# Side-chain recognition between a minibinder and a putative acetyltransferase

The starting design is an 85-residue minibinder that lies against a putative acetyltransferase from Eubacteriales, chiefly through its first and third helices. Every structure and binding effect described here is computed, not measured.

Target sequence: MIRKATENDLNTIMNIWLSVNISAHNFIPEEYWHNHFEDVRTAISSAEVYVFENGVIKGFAGLVENYIAGIFMKEEFQSKGIGGKLIHFLQSFKSELVLNVYEQNKNAVRFYEKQGFQISQRNIEKETGQMEYQMIWKKA

Starting design: NEEVEDNKVIQRILAKFLMKHGSVTDKKEAARALREMHREFEEERGKDMSRKKFRKNLAIAAIFPGYLVEKDDSDDENASIKILR

Folding the sequences together gives this model.
């Protein structure tokens, strides 16, 4: 079941956010994420958040108007179609969705393409030479 | 709550910037972007916020979508807005 998050969900959401970022960005010291935990809790409490719950909350998506701030899934529940369900839920009440992702994250790019997103802009990050895609979905 | 409303506006301004520009690693461009977002915040909220406080709150808001806002405390022209994902 996908539903809008409430204040009672905030602790669970923050723990998912923390664990996902530590795992996904292992080149950054774990201490960085811990040091920002409370500040991010404040920011997330002000954002529009939707959770996927099946017995427990397994993942969530953050949305700022039409911008997908992120999709975060507990590691043990990744690759089970939950991300797609979260995206389809957002698509059910939005006419347009936008996000940014690195080209080299081919799995994420492919995932969003399967959800009907298309690359709309390409931007080369000067420091790293990395290509950043903006991807857009618009309702037909 | 005043703080909640400030955070919502900052998140909206940041999202708008990210949809238009993405990462900005050139220091002069990043500093200009930070000043422009600060001005936009003060216009929308109808109140002043110090440059230091605004940039701190923006940096916190940026962590959620996976961006790192860096600055040199000795020179505001040495900032950057860098994606982590």
């Amino acid at each position: 079941m996908i539903r809008k998050a409430t204040e009672n969900d905030l602790n669970t959401i923050m723990n998912i956010w923390l664990s996902v970022n530590i795992s996904a960005h292992n080149f950054i010291p774990e201490e960085y994420w811990h040091n920002h935990f409370e500040d991010v809790r404040t920011a997330i409490s002000s954002a529009e958040v939707y959770v996927f719950e099946n017995g427990v909350i397994k993942g969530f998506a953050g949305l700022v108007e039409n911008y997908i701030a992120g999709i975060f899934m507990k590691e043990e529940f990744q690759s089970k179609g939950i991300g797609g369900k979260l995206i389809h839920f957002l698509q059910s009440f939005k006419s347009e969705l936008v996000l940014n992702v690195y080209e080299q994250n081919k799995n994420a790019v492919r995932f969003y393409e399967k959800q009907g997103f298309q690359i709309s802009q390409r931007n080369i990050e000067k420091e790293t030479g990395q290509m950043e895609y903006q991807m857009i979905w618009k309702k037909a | 709550n005043e703080e909640v409303e400030d955070n919502k506006v900052i998140q909206r301004i940041l999202a708008k910037f990210l949809m238009k520009h993405g990462s900005v690693t050139d220091k002069k461009e990043a500093a200009r972007a930070l000043r422009e977002m600060h001005r936009e915040f003060e216009e929308e909220r109808g109140k002043d916020m110090s440059r230091k406080k605004f940039r701190k709150n923006l940096a916190i808001a940026a962590i959620f979508p996976g961006y790192l806002v860096e600055k040199d405390d000795s020179d505001d022209e040495n900032a950057s807005i860098k994606i982590l994902r």

Binder helix 1 runs along the target's strand residues Val64 and Tyr67. Helix 3 sets Ile63 and Phe64 into a largely hydrophobic surface that includes target Trp17, Val40, Ile44 and Phe72. The binder's loops and terminal strand meet a more polar region around target Asn100, Glu127 and Glu132. Each round is compared with the baseline, the best design up to that point.

## 1. Phe64 to Leu

Binder Phe64, in helix 3, rests against target Ile44, Gly62, Ala69 and Phe72. Its substitution by Leu is predicted to be affinity-neutral, and the baseline stands. Leucine keeps Ile44 and Ala69, suggesting that a smaller hydrophobic group can supply the packing that matters here.

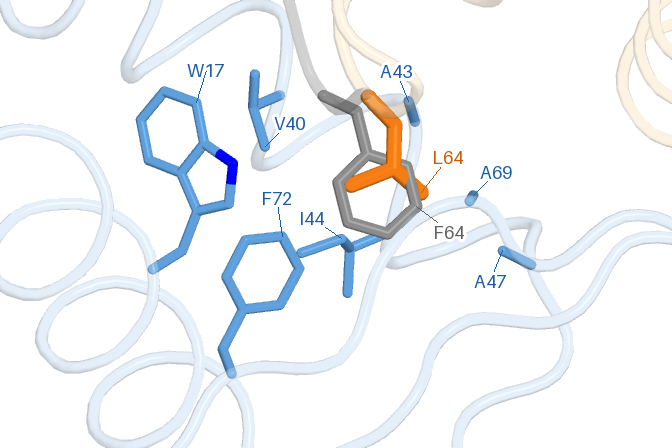
Phe64 to Leu, with the old side chain gray, the new one orange, and target residues including Ile44, Ala69 and Phe72 blue. Only one of the repeated predictions is pictured each time, with dashes for its possible hydrogen bonds; some don't hold up in repeat predictions, and the text doesn't count them.

## 2. Asn57 to Ile and Ile60 to Gly

In binder helix 3, Asn57 has no persistent target contact, while Ile60 lies against target Asp39. The predicted effect of the pair on binding is strongly positive, and both substitutions enter the baseline.

Ile57 also finds no lasting partner, and Gly60 only grazes the target, but binder Lys56 now forms a salt bridge with Asp39. Removing a bulky nonpolar group beside that carboxylate may let the charges meet, although neither substitution is tested alone.

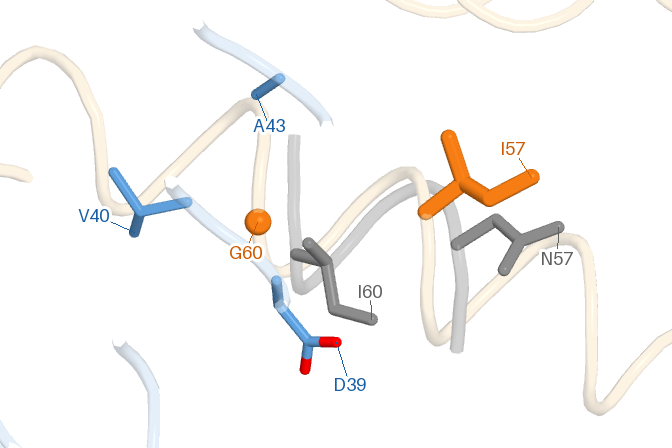
Ile60 to Gly and Asn57 to Ile, with target Asp39, Val40 and Ala43.

## 3. Ala61 to Asn and Leu68 to Glu

Binder Ala61 brushes target Ala43 from helix 3, and Leu68, in strand 1, sits against target Ile28, Tyr32 and Trp33. The variant shows greatly reduced predicted binding and is set aside. It cannot be placed reliably on the target. A carboxylate in that nonpolar patch would plausibly be costly, but Asn61 may contribute too.

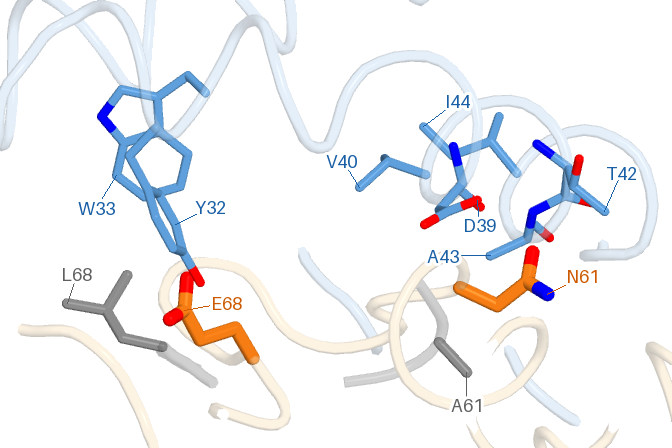
Leu68 to Glu and Ala61 to Asn, overlaid on the earlier pose near target Tyr32, Trp33 and Ala43.

## 4. Ala15 to Leu

Binder Ala15, in helix 1, contacts target Val64 and Tyr67. Leu is computed to be affinity-reducing, so alanine stays. Leucine has the same partners, while the contacts of binder Lys8 with target Ser46 and binder Leu68 with target Tyr32 disappear. The added bulk may shift a closely seated helix.

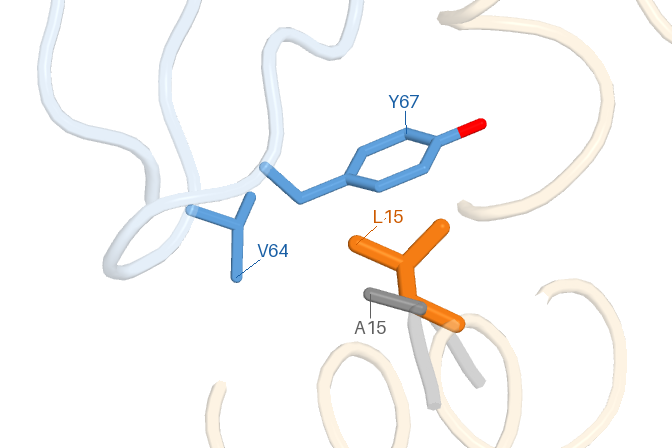
Ala15 to Leu beside target Val64 and Tyr67.

## 5. Gln11 to Trp

Binder Gln11, in helix 1, hydrogen-bonds to the backbone of target Ala43 and touches that residue and Val64. The modelled effect of Trp on binding is negative, and glutamine is retained. The indole meets target Val64 and Ala69 but forfeits the hydrogen bond, which nonpolar contact apparently does not repay.

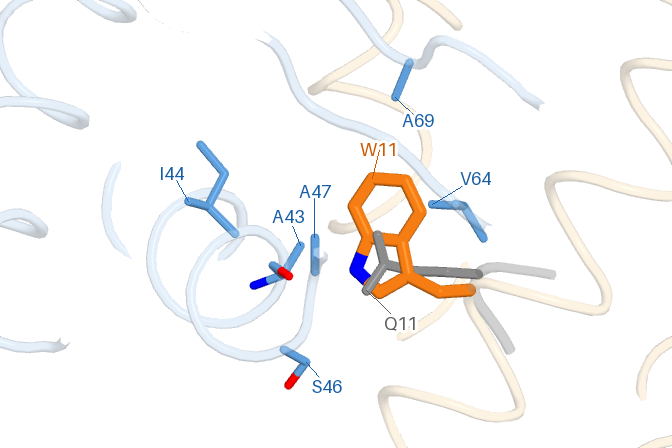
Gln11 to Trp, with target Ala43, Val64 and Ala69.

## 6. Leu18 to Arg and Thr25 to Arg

Binder Leu18, in helix 1, makes a backbone hydrogen bond to target Asn100, and loop residue Thr25 touches target Glu127. The variant shows reduced predicted binding and is dropped.

Arg18 gains a salt bridge with target Glu132 but loses the Asn100 bond. Arg25 pairs backbones with target Lys126, whose salt bridge with binder Glu29 disappears. The losses may outweigh the gains, though the two substitutions cannot be separated.

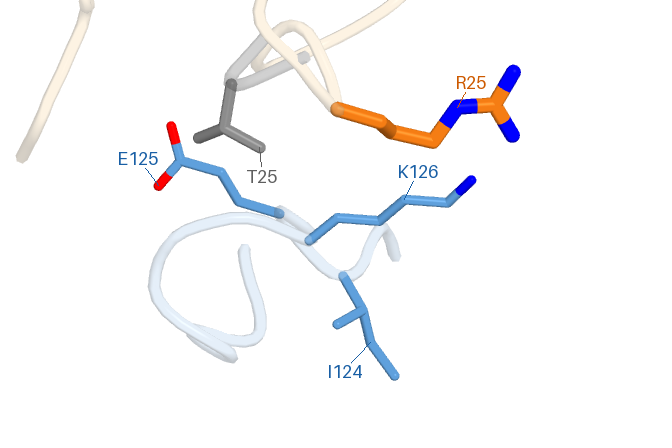
Thr25 to Arg near target Ile124, Glu125 and Lys126, with the old binder overlaid on the new pose.

## 7. Phe64 to Trp

Binder Phe64 now contacts target Ala43, Ile44, Ala69 and Phe72, with a backbone hydrogen bond to Trp17. The substitution is predicted to be affinity-neutral, leaving the baseline unchanged. The larger ring gives up Ala43 and reaches target Val40, Ala47 and Gly62, with no evident benefit.

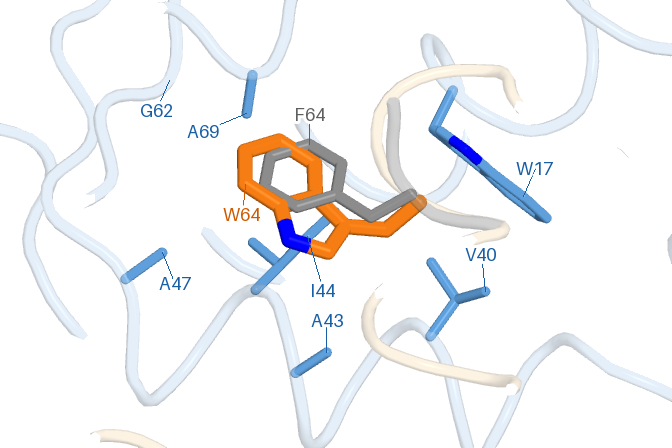
Phe64 to Trp among target Val40, Ile44, Ala47 and Ala69.

## 8. Leu18 to Asn

Binder Leu18 engages target Asn100 through its backbone. The computed effect of Asn on binding is negative, so leucine remains. Asn18 touches target Tyr67, and the Asn100 bond is lost, as it is with arginine. The side chain may help hold the backbone in position, consistent with asparagine's weak preference for helices.

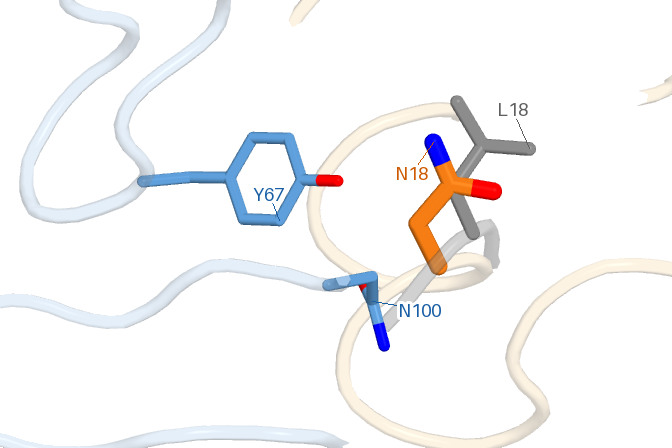
Leu18 to Asn, with target Tyr67 and Asn100.

## 9. Arg12 to Met and Leu68 to Met

Binder Arg12, in helix 1, forms a salt bridge with target Glu65, while Leu68 covers target Ile28, Tyr32 and Trp33. The variant shows essentially unchanged predicted binding and is not adopted. Met12 still touches Glu65, and Met68 keeps only Ile28. The salt bridge seems dispensable, unless one substitution compensates for the other.

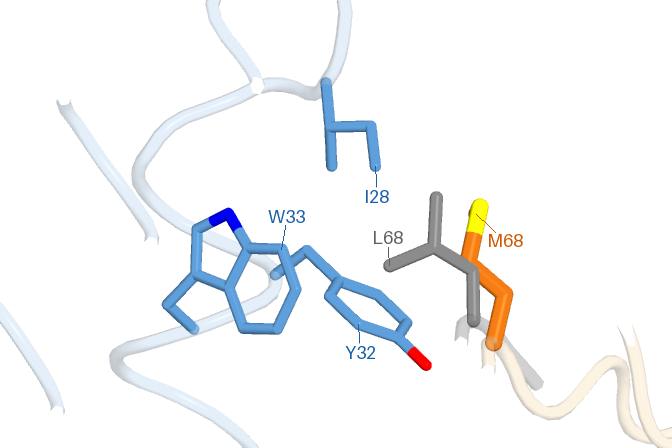
Leu68 to Met beside target Ile28, Tyr32 and Trp33.

## 10. Leu84 to Arg

Binder Leu84, in strand 2, makes only glancing contact with target His25. Arg is predicted to be affinity-enhancing and joins the baseline. It lies at the fringe of target Glu125 and Glu127, and binder Thr25 gains a hydrogen bond to Glu125. General attraction to this acidic patch is a plausible cause, since no persistent salt bridge forms.

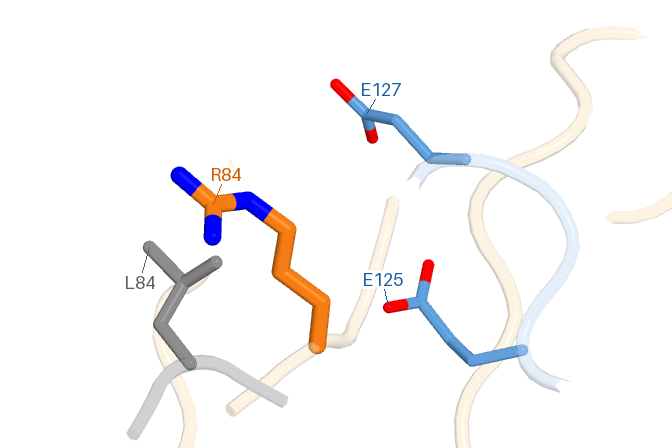
Leu84 to Arg near target Glu125 and Glu127, with the old binder overlaid on the new pose.

## 11. Ser23 to Met and Phe64 to Val

Binder loop residue Ser23 touches target Glu125 and hydrogen-bonds to Glu132 through both side chain and backbone; Phe64 occupies its hydrophobic site. The predicted effect on binding is strongly negative, and neither substitution is kept.

Met23 loses the side-chain hydrogen bond. Val64 keeps the backbone bond to target Trp17, but its packing shrinks to Ile44. Either loss could account for the result.

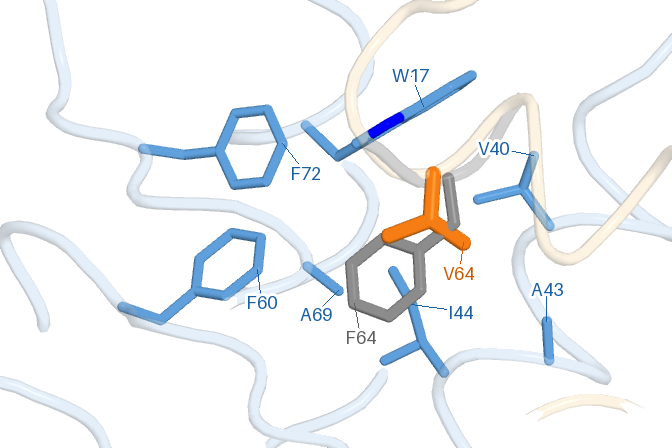
Phe64 to Val, with target Trp17, Ile44, Ala69 and Phe72.

## 12. Lys20 to Tyr and Tyr67 to Thr

Binder Lys20, in helix 1, has a backbone hydrogen bond to target Gln121. The binder's own Tyr67, in a loop, hydrogen-bonds to target Asn100 and Glu132. The variant shows sharply reduced modelled binding and is discarded. All these bonds vanish. Threonine is probably too short to put its hydroxyl where tyrosine does, although Tyr20 may share responsibility.

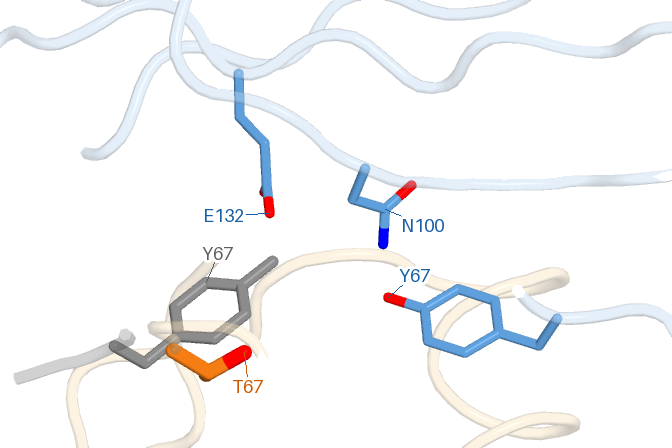
Binder Tyr67 to Thr, with target Tyr67, Asn100 and Glu132.

## 13. Gln11 to Asp

Binder Gln11 still bonds to the backbone of target Ala43. Asp is computed to be strongly affinity-reducing, and the baseline holds. Asp11 keeps contact with target Val64 but bonds to Ser46 instead. As with tryptophan, the Ala43 bond is missing, which suggests that glutamine's reach and amide donor both matter.

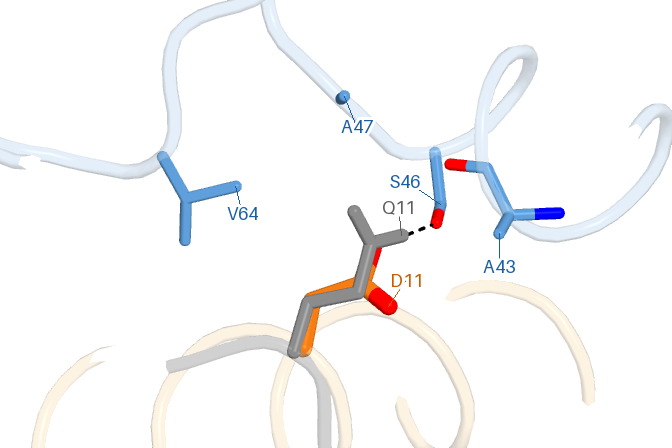
Gln11 to Asp near target Ala43, Ser46 and Val64.

## 14. Met19 to Leu and Ile63 to Glu

Binder Met19, in helix 1, lies on target Tyr67 and Val98, with a backbone bond to Gln134. Binder Ile63 nestles among target Trp17, Tyr32, Trp33, His36 and Val40. The predicted effect on binding is strongly negative, and the pair is rejected. No reliable bound arrangement emerges. Burying a charge among aromatic rings is a likely penalty, but the role of Leu19 is unresolved.

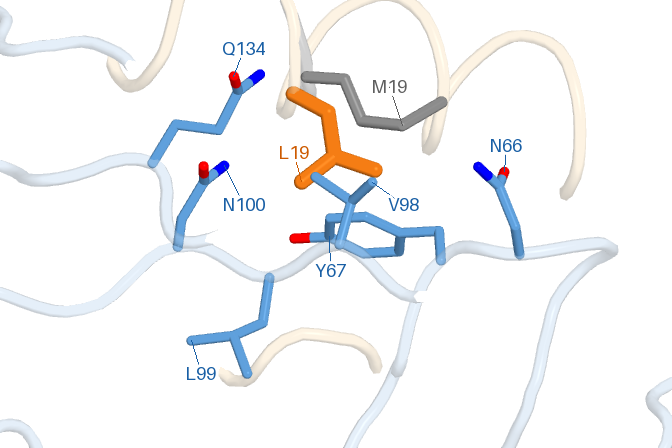
Met19 to Leu, overlaid on the earlier pose near target Tyr67, Val98 and Gln134.

## 15. Phe64 to Trp alongside Arg84

Binder Phe64 has the same partners as in round 7, but the baseline now carries Arg84. The Trp variant shows reduced predicted binding, so phenylalanine stays. The indole again packs broadly, while binder Tyr67 exchanges its bond to target Glu132 for one to target Tyr67, and binder Arg85 loses a backbone bond to target Tyr102. In this background, the larger ring may disturb distant polar contacts.

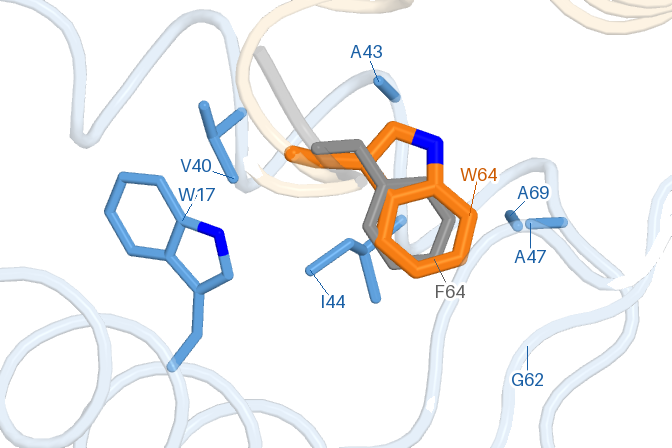
Phe64 to Trp, with target Trp17, Val40, Ile44 and Ala69.

## 16. Pro65 to Phe

Binder Pro65, in helix 3, touches only target Ala69. Phe is predicted to be affinity-enhancing and is carried forward. Its ring spans target Val64, Tyr67 and Ala69, while binder Val4 and Asn7 settle against target Ser46. It probably covers nonpolar strand surface that proline cannot reach.

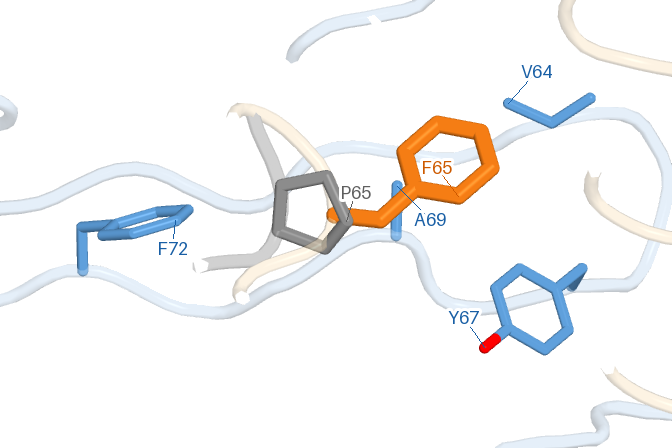
Pro65 to Phe beside target Val64, Tyr67 and Ala69.

## 17. Thr25 to Asp

Binder Thr25 touches and hydrogen-bonds to target Glu125 and Glu127. The computed effect of Asp on binding is neutral, and threonine stays. Asp25 bonds to the backbone of target Lys126, Glu127 and Thr128, but brings its charge close to both glutamates. The bonding and repulsion may roughly cancel.

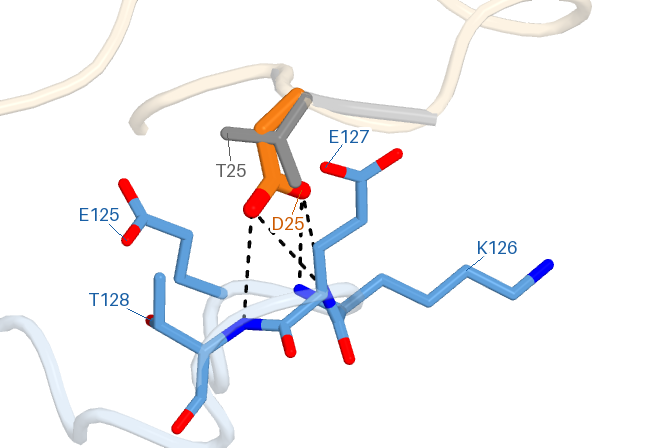
Thr25 to Asp, with target Glu125, Lys126, Glu127 and Thr128.

## 18. Ala61 to Arg and Phe64 to Leu

Binder Ala61 skims target Ala43, and Phe64 now contacts target Ala43, Ile44, Ala47, Gly62 and Ala69. The variant shows greatly reduced predicted binding and is not retained.

Arg61 bonds to target Ser46 and the Ala43 backbone, while binder Val4 and Asn7 lose Ser46 and Gln11 loses its Ala43 bond. Leu64 rests on target Val40, Ala43 and Ile44. Since leucine alone is tolerated in round 1, displacement of helix 1 by arginine is a reasonable inference, though the baseline has since changed.

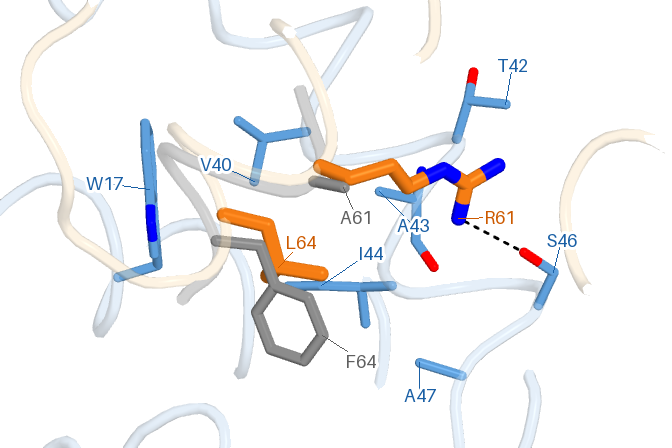
Phe64 to Leu and Ala61 to Arg, with target Val40, Ala43, Ile44 and Ser46.

## The resulting design

The best design overall, from round 16, carries Asn57 to Ile, Ile60 to Gly, Pro65 to Phe and Leu84 to Arg. It is predicted to bind far better than the start, with a confidently modelled interface.

Final sequence: NEEVEDNKVIQRILAKFLMKHGSVTDKKEAARALREMHREFEEERGKDMSRKKFRKILAGAAIFFGYLVEKDDSDDENASIKIRR

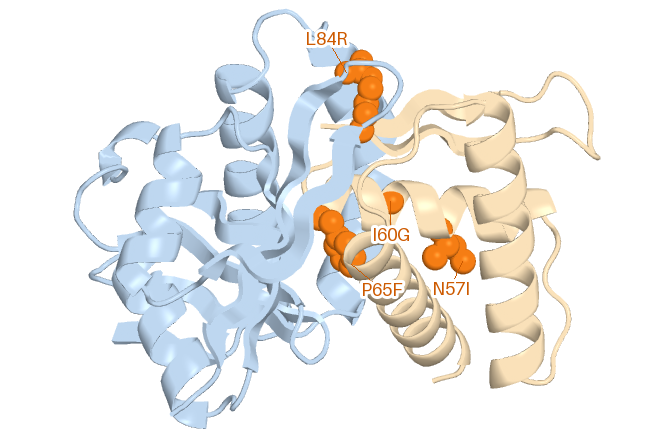
The final complex, with the target pale blue, the binder pale orange and side chains that differ from the start as orange spheres.

## What the target asks of a binder

The predictions favor a hydrophobic center made of binder Ile63, Phe64, Phe65 and Leu68. An aromatic ring helps at position 65, whereas enlarging Phe64 brings no gain. Around this center they favor well-placed hydrogen bonds, notably from binder Gln11 to target Ala43 and from the binder's Leu18 backbone to target Asn100. Paired substitutions also suggest keeping binder Ser23 and Tyr67, which bond to target Glu132.

Small side chains are preferred at binder position 15 and, on paired evidence, at 60 and 61, while arginine suits position 84 near the target's acidic patch. The predictions argue against carboxylates at binder position 11 and probably at 63 and 68, and against bulk that gains local contact at the expense of established hydrogen bonds.